A nanobody against a condensin subunit from Mortierellaceae

The target is a condensin complex subunit from Mortierellaceae, or possibly one domain of it: MAVSFNNLIDANIAYLYKRLSDSDTAVKKNTLMVLIHLILNDMVKVKGQLGEMAVRLVDEDTRISDLARLFFTELTSKDNAVYNNIPDIINHMSNTPIDEDSYRKIMRFLFELIKEKNMESMTEKLCQRFKNTDEPRGWSDIAFCLSILPFKTEKSFKKLLEGFPNYQDKVHEEQVLKYLSDIIAKPEMKLVIDEFENKLKESKFKGG

The starting binder is a nanobody of 112 residues: EVQLVESGGGLVQAGGSLRLSCVASGINISDRFMAWYRQPPGNERDWVATILRSSALYADSVKGRFTVSRDNAKNTLYLQMNSLEPEDTATYYCWDDWHEIWGQGTLVTVSS

A model of the two together, with the target as the first chain:
Amino acid sequence: MAVSFNNLIDANIAYLYKRLSDSDTAVKKNTLMVLIHLILNDMVKVKGQLGEMAVRLVDEDTRISDLARLFFTELTSKDNAVYNNIPDIINHMSNTPIDEDSYRKIMRFLFELIKEKNMESMTEKLCQRFKNTDEPRGWSDIAFCLSILPFKTEKSFKKLLEGFPNYQDKVHEEQVLKYLSDIIAKPEMKLVIDEFENKLKESKFKGG
Amino acid sequence: EVQLVESGGGLVQAGGSLRLSCVASGINISDRFMAWYRQPPGNERDWVATILRSSALYADSVKGRFTVSRDNAKNTLYLQMNSLEPEDTATYYCWDDWHEIWGQGTLVTVSS
């Protein structure tokens, strides 16, 4: 019974996620409200489709973007869902034709919902993602995500340094270097910051 | 069959406080998008706040002064209005976005 119920919901939920992109604003709004109801009442399992919901954060209709904000805020107040689904959300954004400004607005909002205790793991995940990204826009997007993390602890900075092999060959890109340099404007860990700054300078000169 | 009944409006001096209530019947507000709107005299209805479970959004004009909440046991939505200003004078309406229904409204008058 439980397996059969999940299969039925999975087949119908994919159809609903497609309606989030409908040209009719009423269809988008009603679809969003149905999905929020199903997810928050534990009637469906989230299986990598939170990216479609995240795109609604920058919907042209302010009613839809407000509903999306309420959804993610409520989802996070109950558990750590944004953090747990960040890789899937980023994968969706990489496969969706979304402009830079919209990407940054979405990620700024979502990262405000991520708890301090998850910053080390988030830093590690983002650094590793450079290896699976082949274009300068993708590198810039990852560097941006790193730059908006708070980096309040030495452990968080050390995770960034440990990740250096993943992005050392990409710091020659102006936007990547810019975002990573924004991190060193955070004064909490001077000694770790000095080491990071030196590695950035070395890689810029070795560029390629 | 679905009804929203607002109450708690009245006359209050600037700087004062009021708490509005919206009692729902025929629906369970605990899993709904519920909202407050207001209609100033001679103007269109303006959005005030929306609540989903424990999370809420507010119009810029009321942020920090108004708080929306609910009591699921009483099936009642509340709007706590503090630091009231004459510009808050309006008929306040409760809204259920799912059924697209309004309550009858409750008048708030803020005197200077």

Numbering runs sequentially along each chain, not by an antibody scheme. Nothing here is measured: the structures are predicted, and the effect of each sequence change is inferred from those predictions.

The site is mostly helical. Target M33, I36, L40, L67 and L70 form a hydrophobic patch, bordered by polar K29, H37, N41, R63, D66 and E74. At the start, the binder covers the patch with F33 from CDR1 and T50, L52 and L57 from CDR2. Its R53 hydrogen-bonds to target N41, its S54 and S55 to E74, and its D97, in CDR3, forms salt bridges with K29 and R63. Each mutant is made from the best design so far, the parent, and compared with it.

The first mutant has M to I at position 34, in CDR1, and predicted binding is preserved. Neither side chain makes a lasting contact with the target, and this position usually faces the nanobody's core. The parent stays.

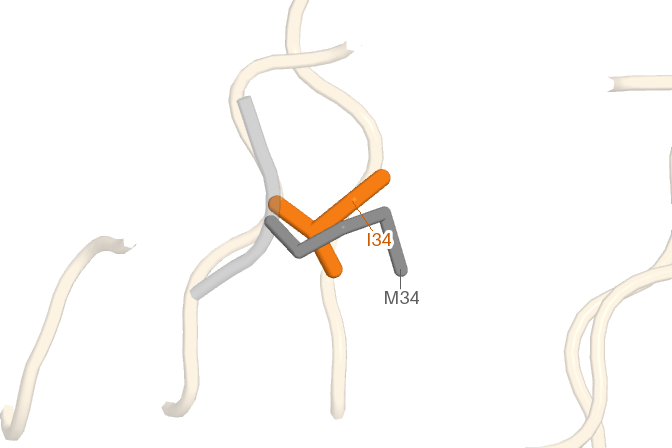
M to I at binder position 34, with no target residue near enough to draw; in close-ups the old side chain is gray, the new one orange and target residues blue. Each close-up shows one of several predicted models, with close polar atoms joined by dashes; the text goes by what most predictions agree on, which may be fewer bonds.

With R to H at position 32 in CDR1 and L to F at position 52 in CDR2, modeling suggests that the binder gains affinity. Neither residue at 32 steadily touches the target. L52 lay against target L40 and L70, whereas F52 meets I36, L40 and E74, and some neighboring CDR2 hydrogen bonds drop out. A broad ring may cover the patch better, but the substitutions come together, so neither can take the credit. Both are carried forward.

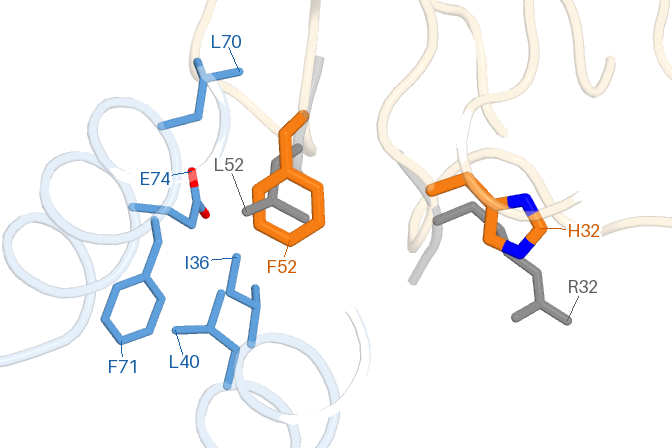
L to F at binder position 52 and R to H at 32, with target I36, L40, L70, F71 and E74.

F to Y at position 33 appears severely detrimental to predicted binding. Binder F33 nestles among target M33, I36, L67 and L70; tyrosine keeps the others but loses M33, as does binder D97. Polar contacts gained elsewhere do not compensate. The likely trouble is a hydroxyl pushed into a snug, nonpolar pocket. F33 stays.

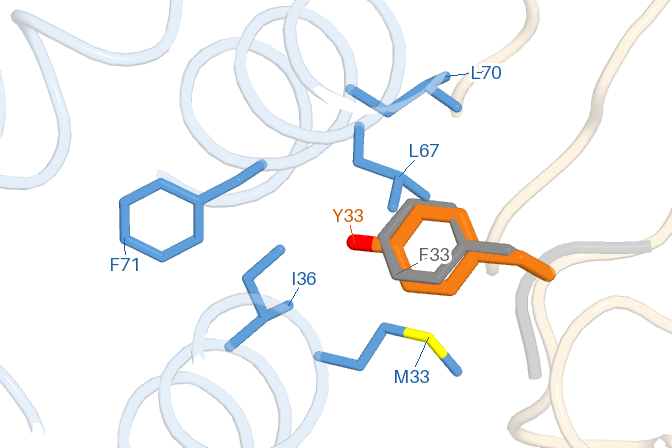
F to Y at binder position 33, with target M33, I36, L67, L70 and F71.

Carrying S to A at position 55, in CDR2, the modeled complex looks as stable as the parent's. Serine touches target T73 and hydrogen-bonds to E74, while alanine simply rests against L70, T73 and E74. That hydrogen bond seems dispensable, or is offset by the packing. The parent is kept.

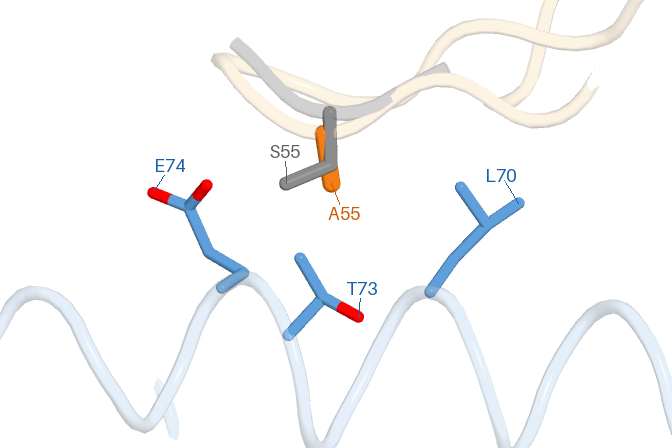
S to A at binder position 55, with target L70, T73 and E74.

The thing to know about D to E at position 97 is that it strengthens the predicted interaction. Both acids form a salt bridge with target K29 and touch M33. Glutamate gives up a backbone hydrogen bond to K29 but packs against that lysine, and binder S55 regains a backbone hydrogen bond to E74. The extra methylene may give the acid a more comfortable reach. This mutant becomes the parent.

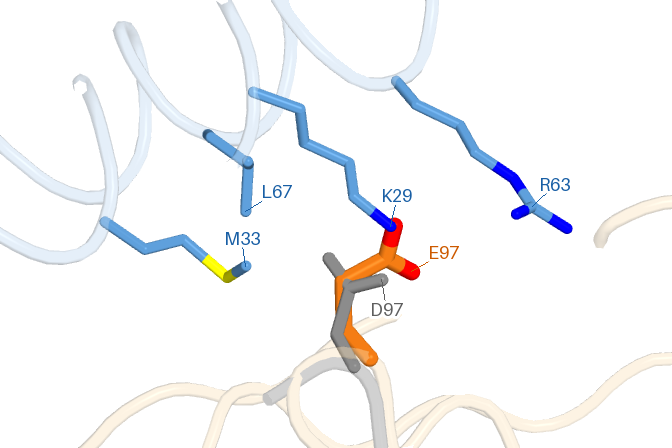
D to E at binder position 97, with target K29, M33, R63 and L67.

The next mutant combines L to I at position 57 with E to G at position 97, and predicted binding is greatly diminished. In the parent, L57 lies against target D66, R69 and L70, and E97 against K29 and M33. The mutant cannot be placed reliably, so its contacts are unknown. Glycine removes both charge and packing, but this pair alone cannot assign blame. It is dropped.

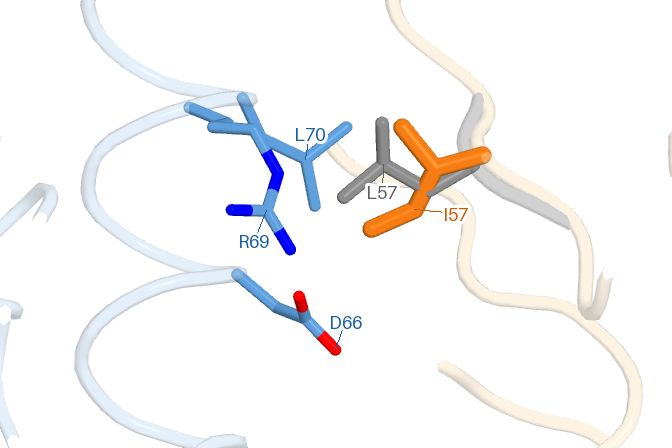
L to I at binder position 57, the mutant laid onto the parent's pose, with target D66, R69 and L70.

Upon F to S at position 33, modeling suggests a large loss of affinity, and no convincing binding mode emerges. A small polar side chain would presumably leave the pocket between target M33, I36, L67 and L70 unfilled. The parent stands.

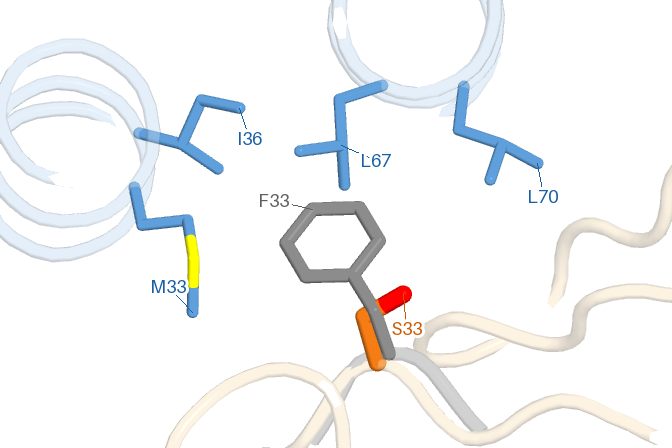
F to S at binder position 33, with target M33, I36, L67 and L70.

F to L at position 33, together with L to T at position 57, appears highly damaging to computed binding, again without a trustworthy placement. Leucine is hydrophobic but lacks the ring, and threonine offers less nonpolar surface to target L70. Either or both could be responsible, and neither is kept.

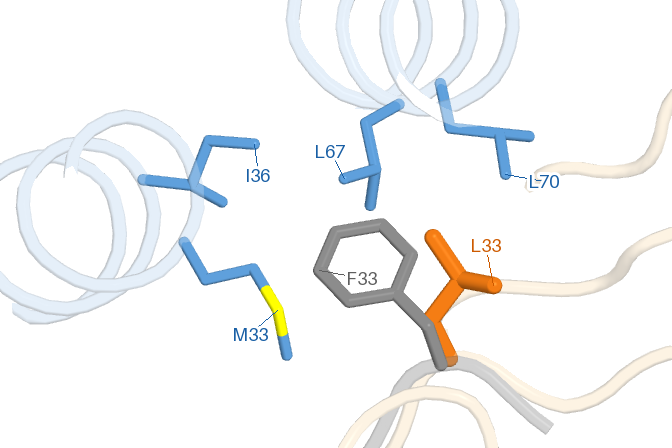
F to L at binder position 33, with target M33, I36, L67 and L70.

With W to G at position 95, in CDR3, the modeled complex looks less stable than the parent's. Neither residue holds a contact with the target, yet the interface rearranges: binder T50 leaves L70 and E97 stops packing on K29, while framework W47 reaches R63. The tryptophan may support the binding loops from within the nanobody. It stays.

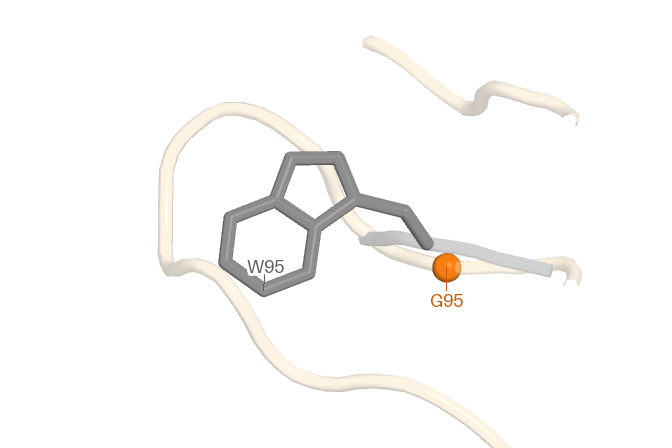
W to G at binder position 95, the parent laid onto the new pose, with no target residue near enough to draw.

L to Y at position 57 sharply weakens the predicted interaction. Leucine fits against target D66, R69 and L70, whereas the tyrosine mutant finds no dependable orientation. A long, rigid ring may be too bulky for this edge of the patch. The parent is unchanged.

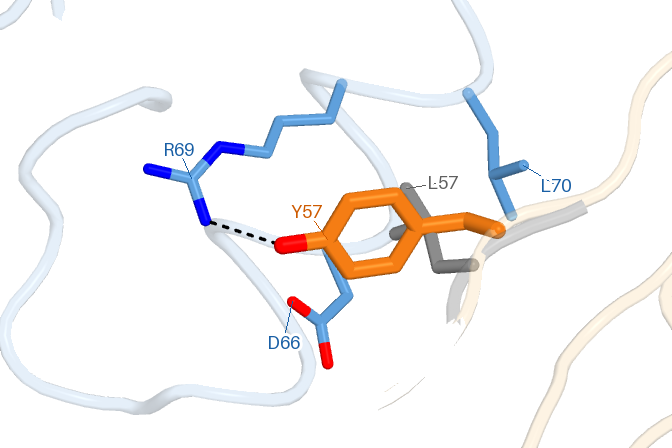
L to Y at binder position 57, with target D66, R69 and L70.

In the mutant with D to L at position 31, in CDR1, predicted binding is preserved. Aspartate touches and hydrogen-bonds to target H37; with leucine, the model shows backbone hydrogen bonds to H37 and N41. Backbone bonding needs no particular side chain, which may explain the tolerance. D31 is retained.

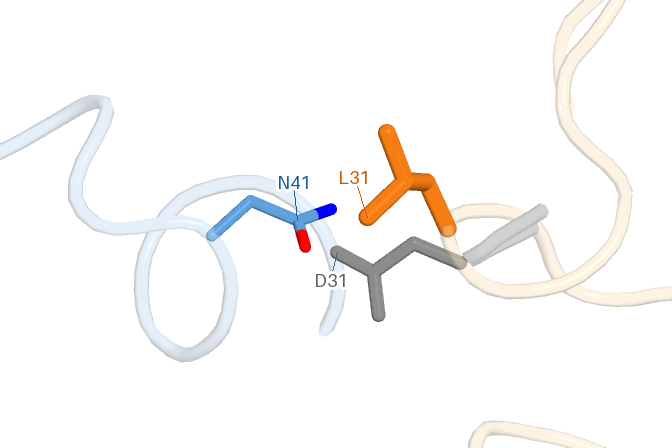
D to L at binder position 31, the parent laid onto the new pose, with target N41.

After F to S at position 52, modeling suggests that the binder loses much of its affinity. In the parent, the ring spans target I36, L40, L70 and E74. Serine could cover little of that surface, and the mutant has no credible placement. F52 stays.

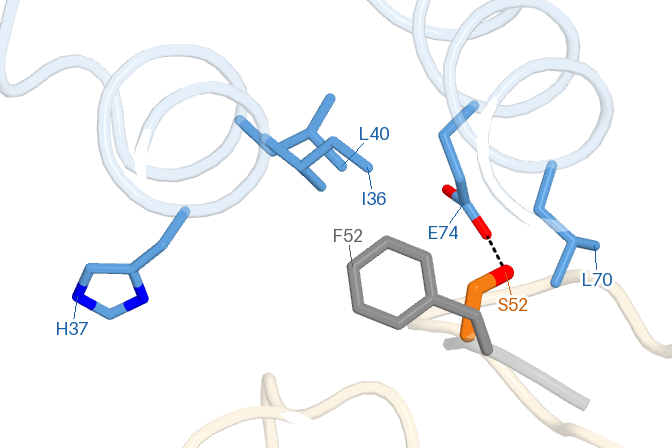
F to S at binder position 52, with target I36, H37, L40, L70 and E74.

L to I at position 57, this time alone, appears beneficial to predicted binding. The side chain keeps target D66 and L70 but trades R69 for L67, and the binder shifts. Its D31 backbone now bonds to N41, W47 meets R63 and R53 bonds to the L40 backbone, while T50 leaves L70 and S55 leaves T73. Similar changes accompanied mutants that did not improve, so the better explanation may be isoleucine's branched shape engaging L67. The result also implicates G97 in the earlier double mutant. This is the new parent.

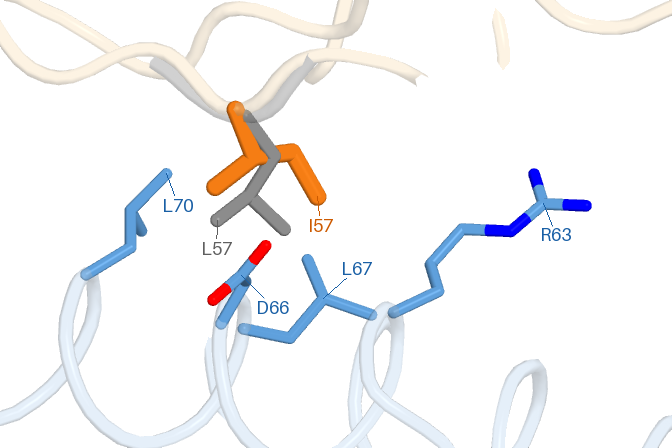
L to I at binder position 57, the parent laid onto the new pose, with target R63, D66, L67 and L70.

Carrying D to N at position 31 and F to N at position 52, the modeled complex looks far less stable, and its geometry is uncertain. The parent's D31 bonds through its backbone to target H37 and N41, and F52 now covers H37, L40 and L70. Since 31 tolerated leucine and 52 did not tolerate serine, losing the ring is the likelier cause, though it is not isolated here. Both substitutions are dropped.

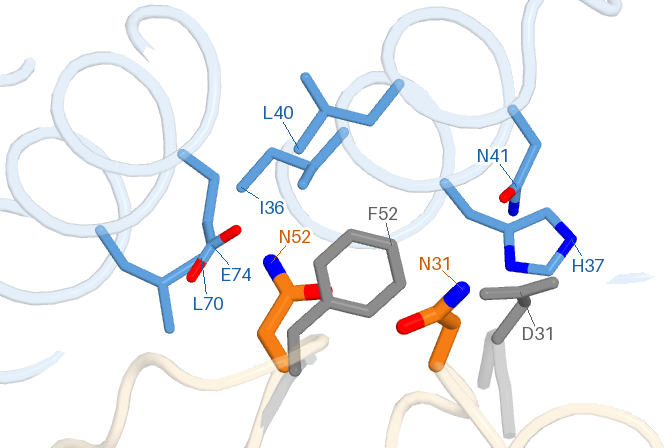
F to N at binder position 52 and D to N at 31, the mutant laid onto the parent's pose, with target I36, H37, L40, N41, L70 and E74.

Y to W at position 58, in CDR2, weakens the predicted interaction. Both rings only graze target D66, so the contacts do not explain the loss. Y58 stays.

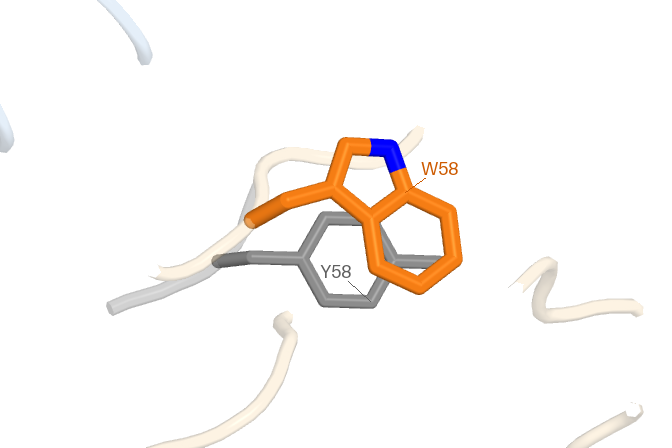
Y to W at binder position 58, with no target residue near enough to draw.

In the mutant with E to M at position 97, predicted binding is greatly diminished. Methionine keeps the contact with target M33 and adds L67, while the salt bridge from binder framework K63 to target D66 disappears. E97 shows no steady salt bridge in this parent, so the contacts explain the loss only partly; an acid may still suit the neighborhood of target K29 and R63. The substitution is not kept.

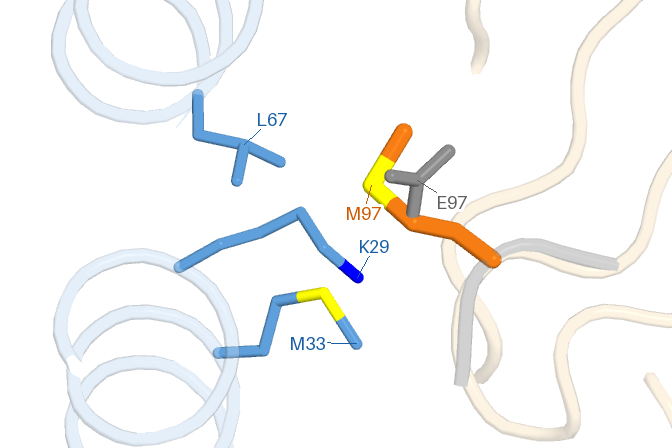
E to M at binder position 97, the parent laid onto the new pose, with target K29, M33 and L67.

The best design overall carries H32, F52, I57 and E97, and is predicted to bind far better than the start, with a confidently modeled interface: EVQLVESGGGLVQAGGSLRLSCVASGINISDHFMAWYRQPPGNERDWVATIFRSSAIYADSVKGRFTVSRDNAKNTLYLQMNSLEPEDTATYYCWDEWHEIWGQGTLVTVSS

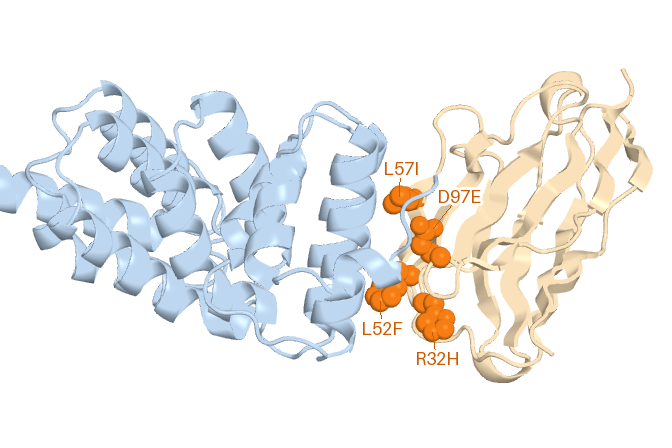
The final complex, target pale blue and binder pale orange, with the side chains that differ from the start as orange spheres.

The predictions favor a closely fitted hydrophobic center. That means phenylalanine at binder position 33 against target M33, I36, L67 and L70, phenylalanine at 52 over H37, L40 and L70, and isoleucine at 57 against D66, L67 and L70. At 97, beside target M33, they favor an acid, glutamate over aspartate. Around this center, binder R53 hydrogen-bonds to target L40 and N41, S54 and S55 bond to E74, K63 pairs with D66, and H32 and W98 rest on H37, though most of these are not tested individually. Binder positions 31, 34 and 55 tolerate the substitutions tried. The predictions argue against tyrosine or serine at 33, small polar residues at 52, tyrosine at 57, tryptophan at 58, and losing either W95 or the charge at 97.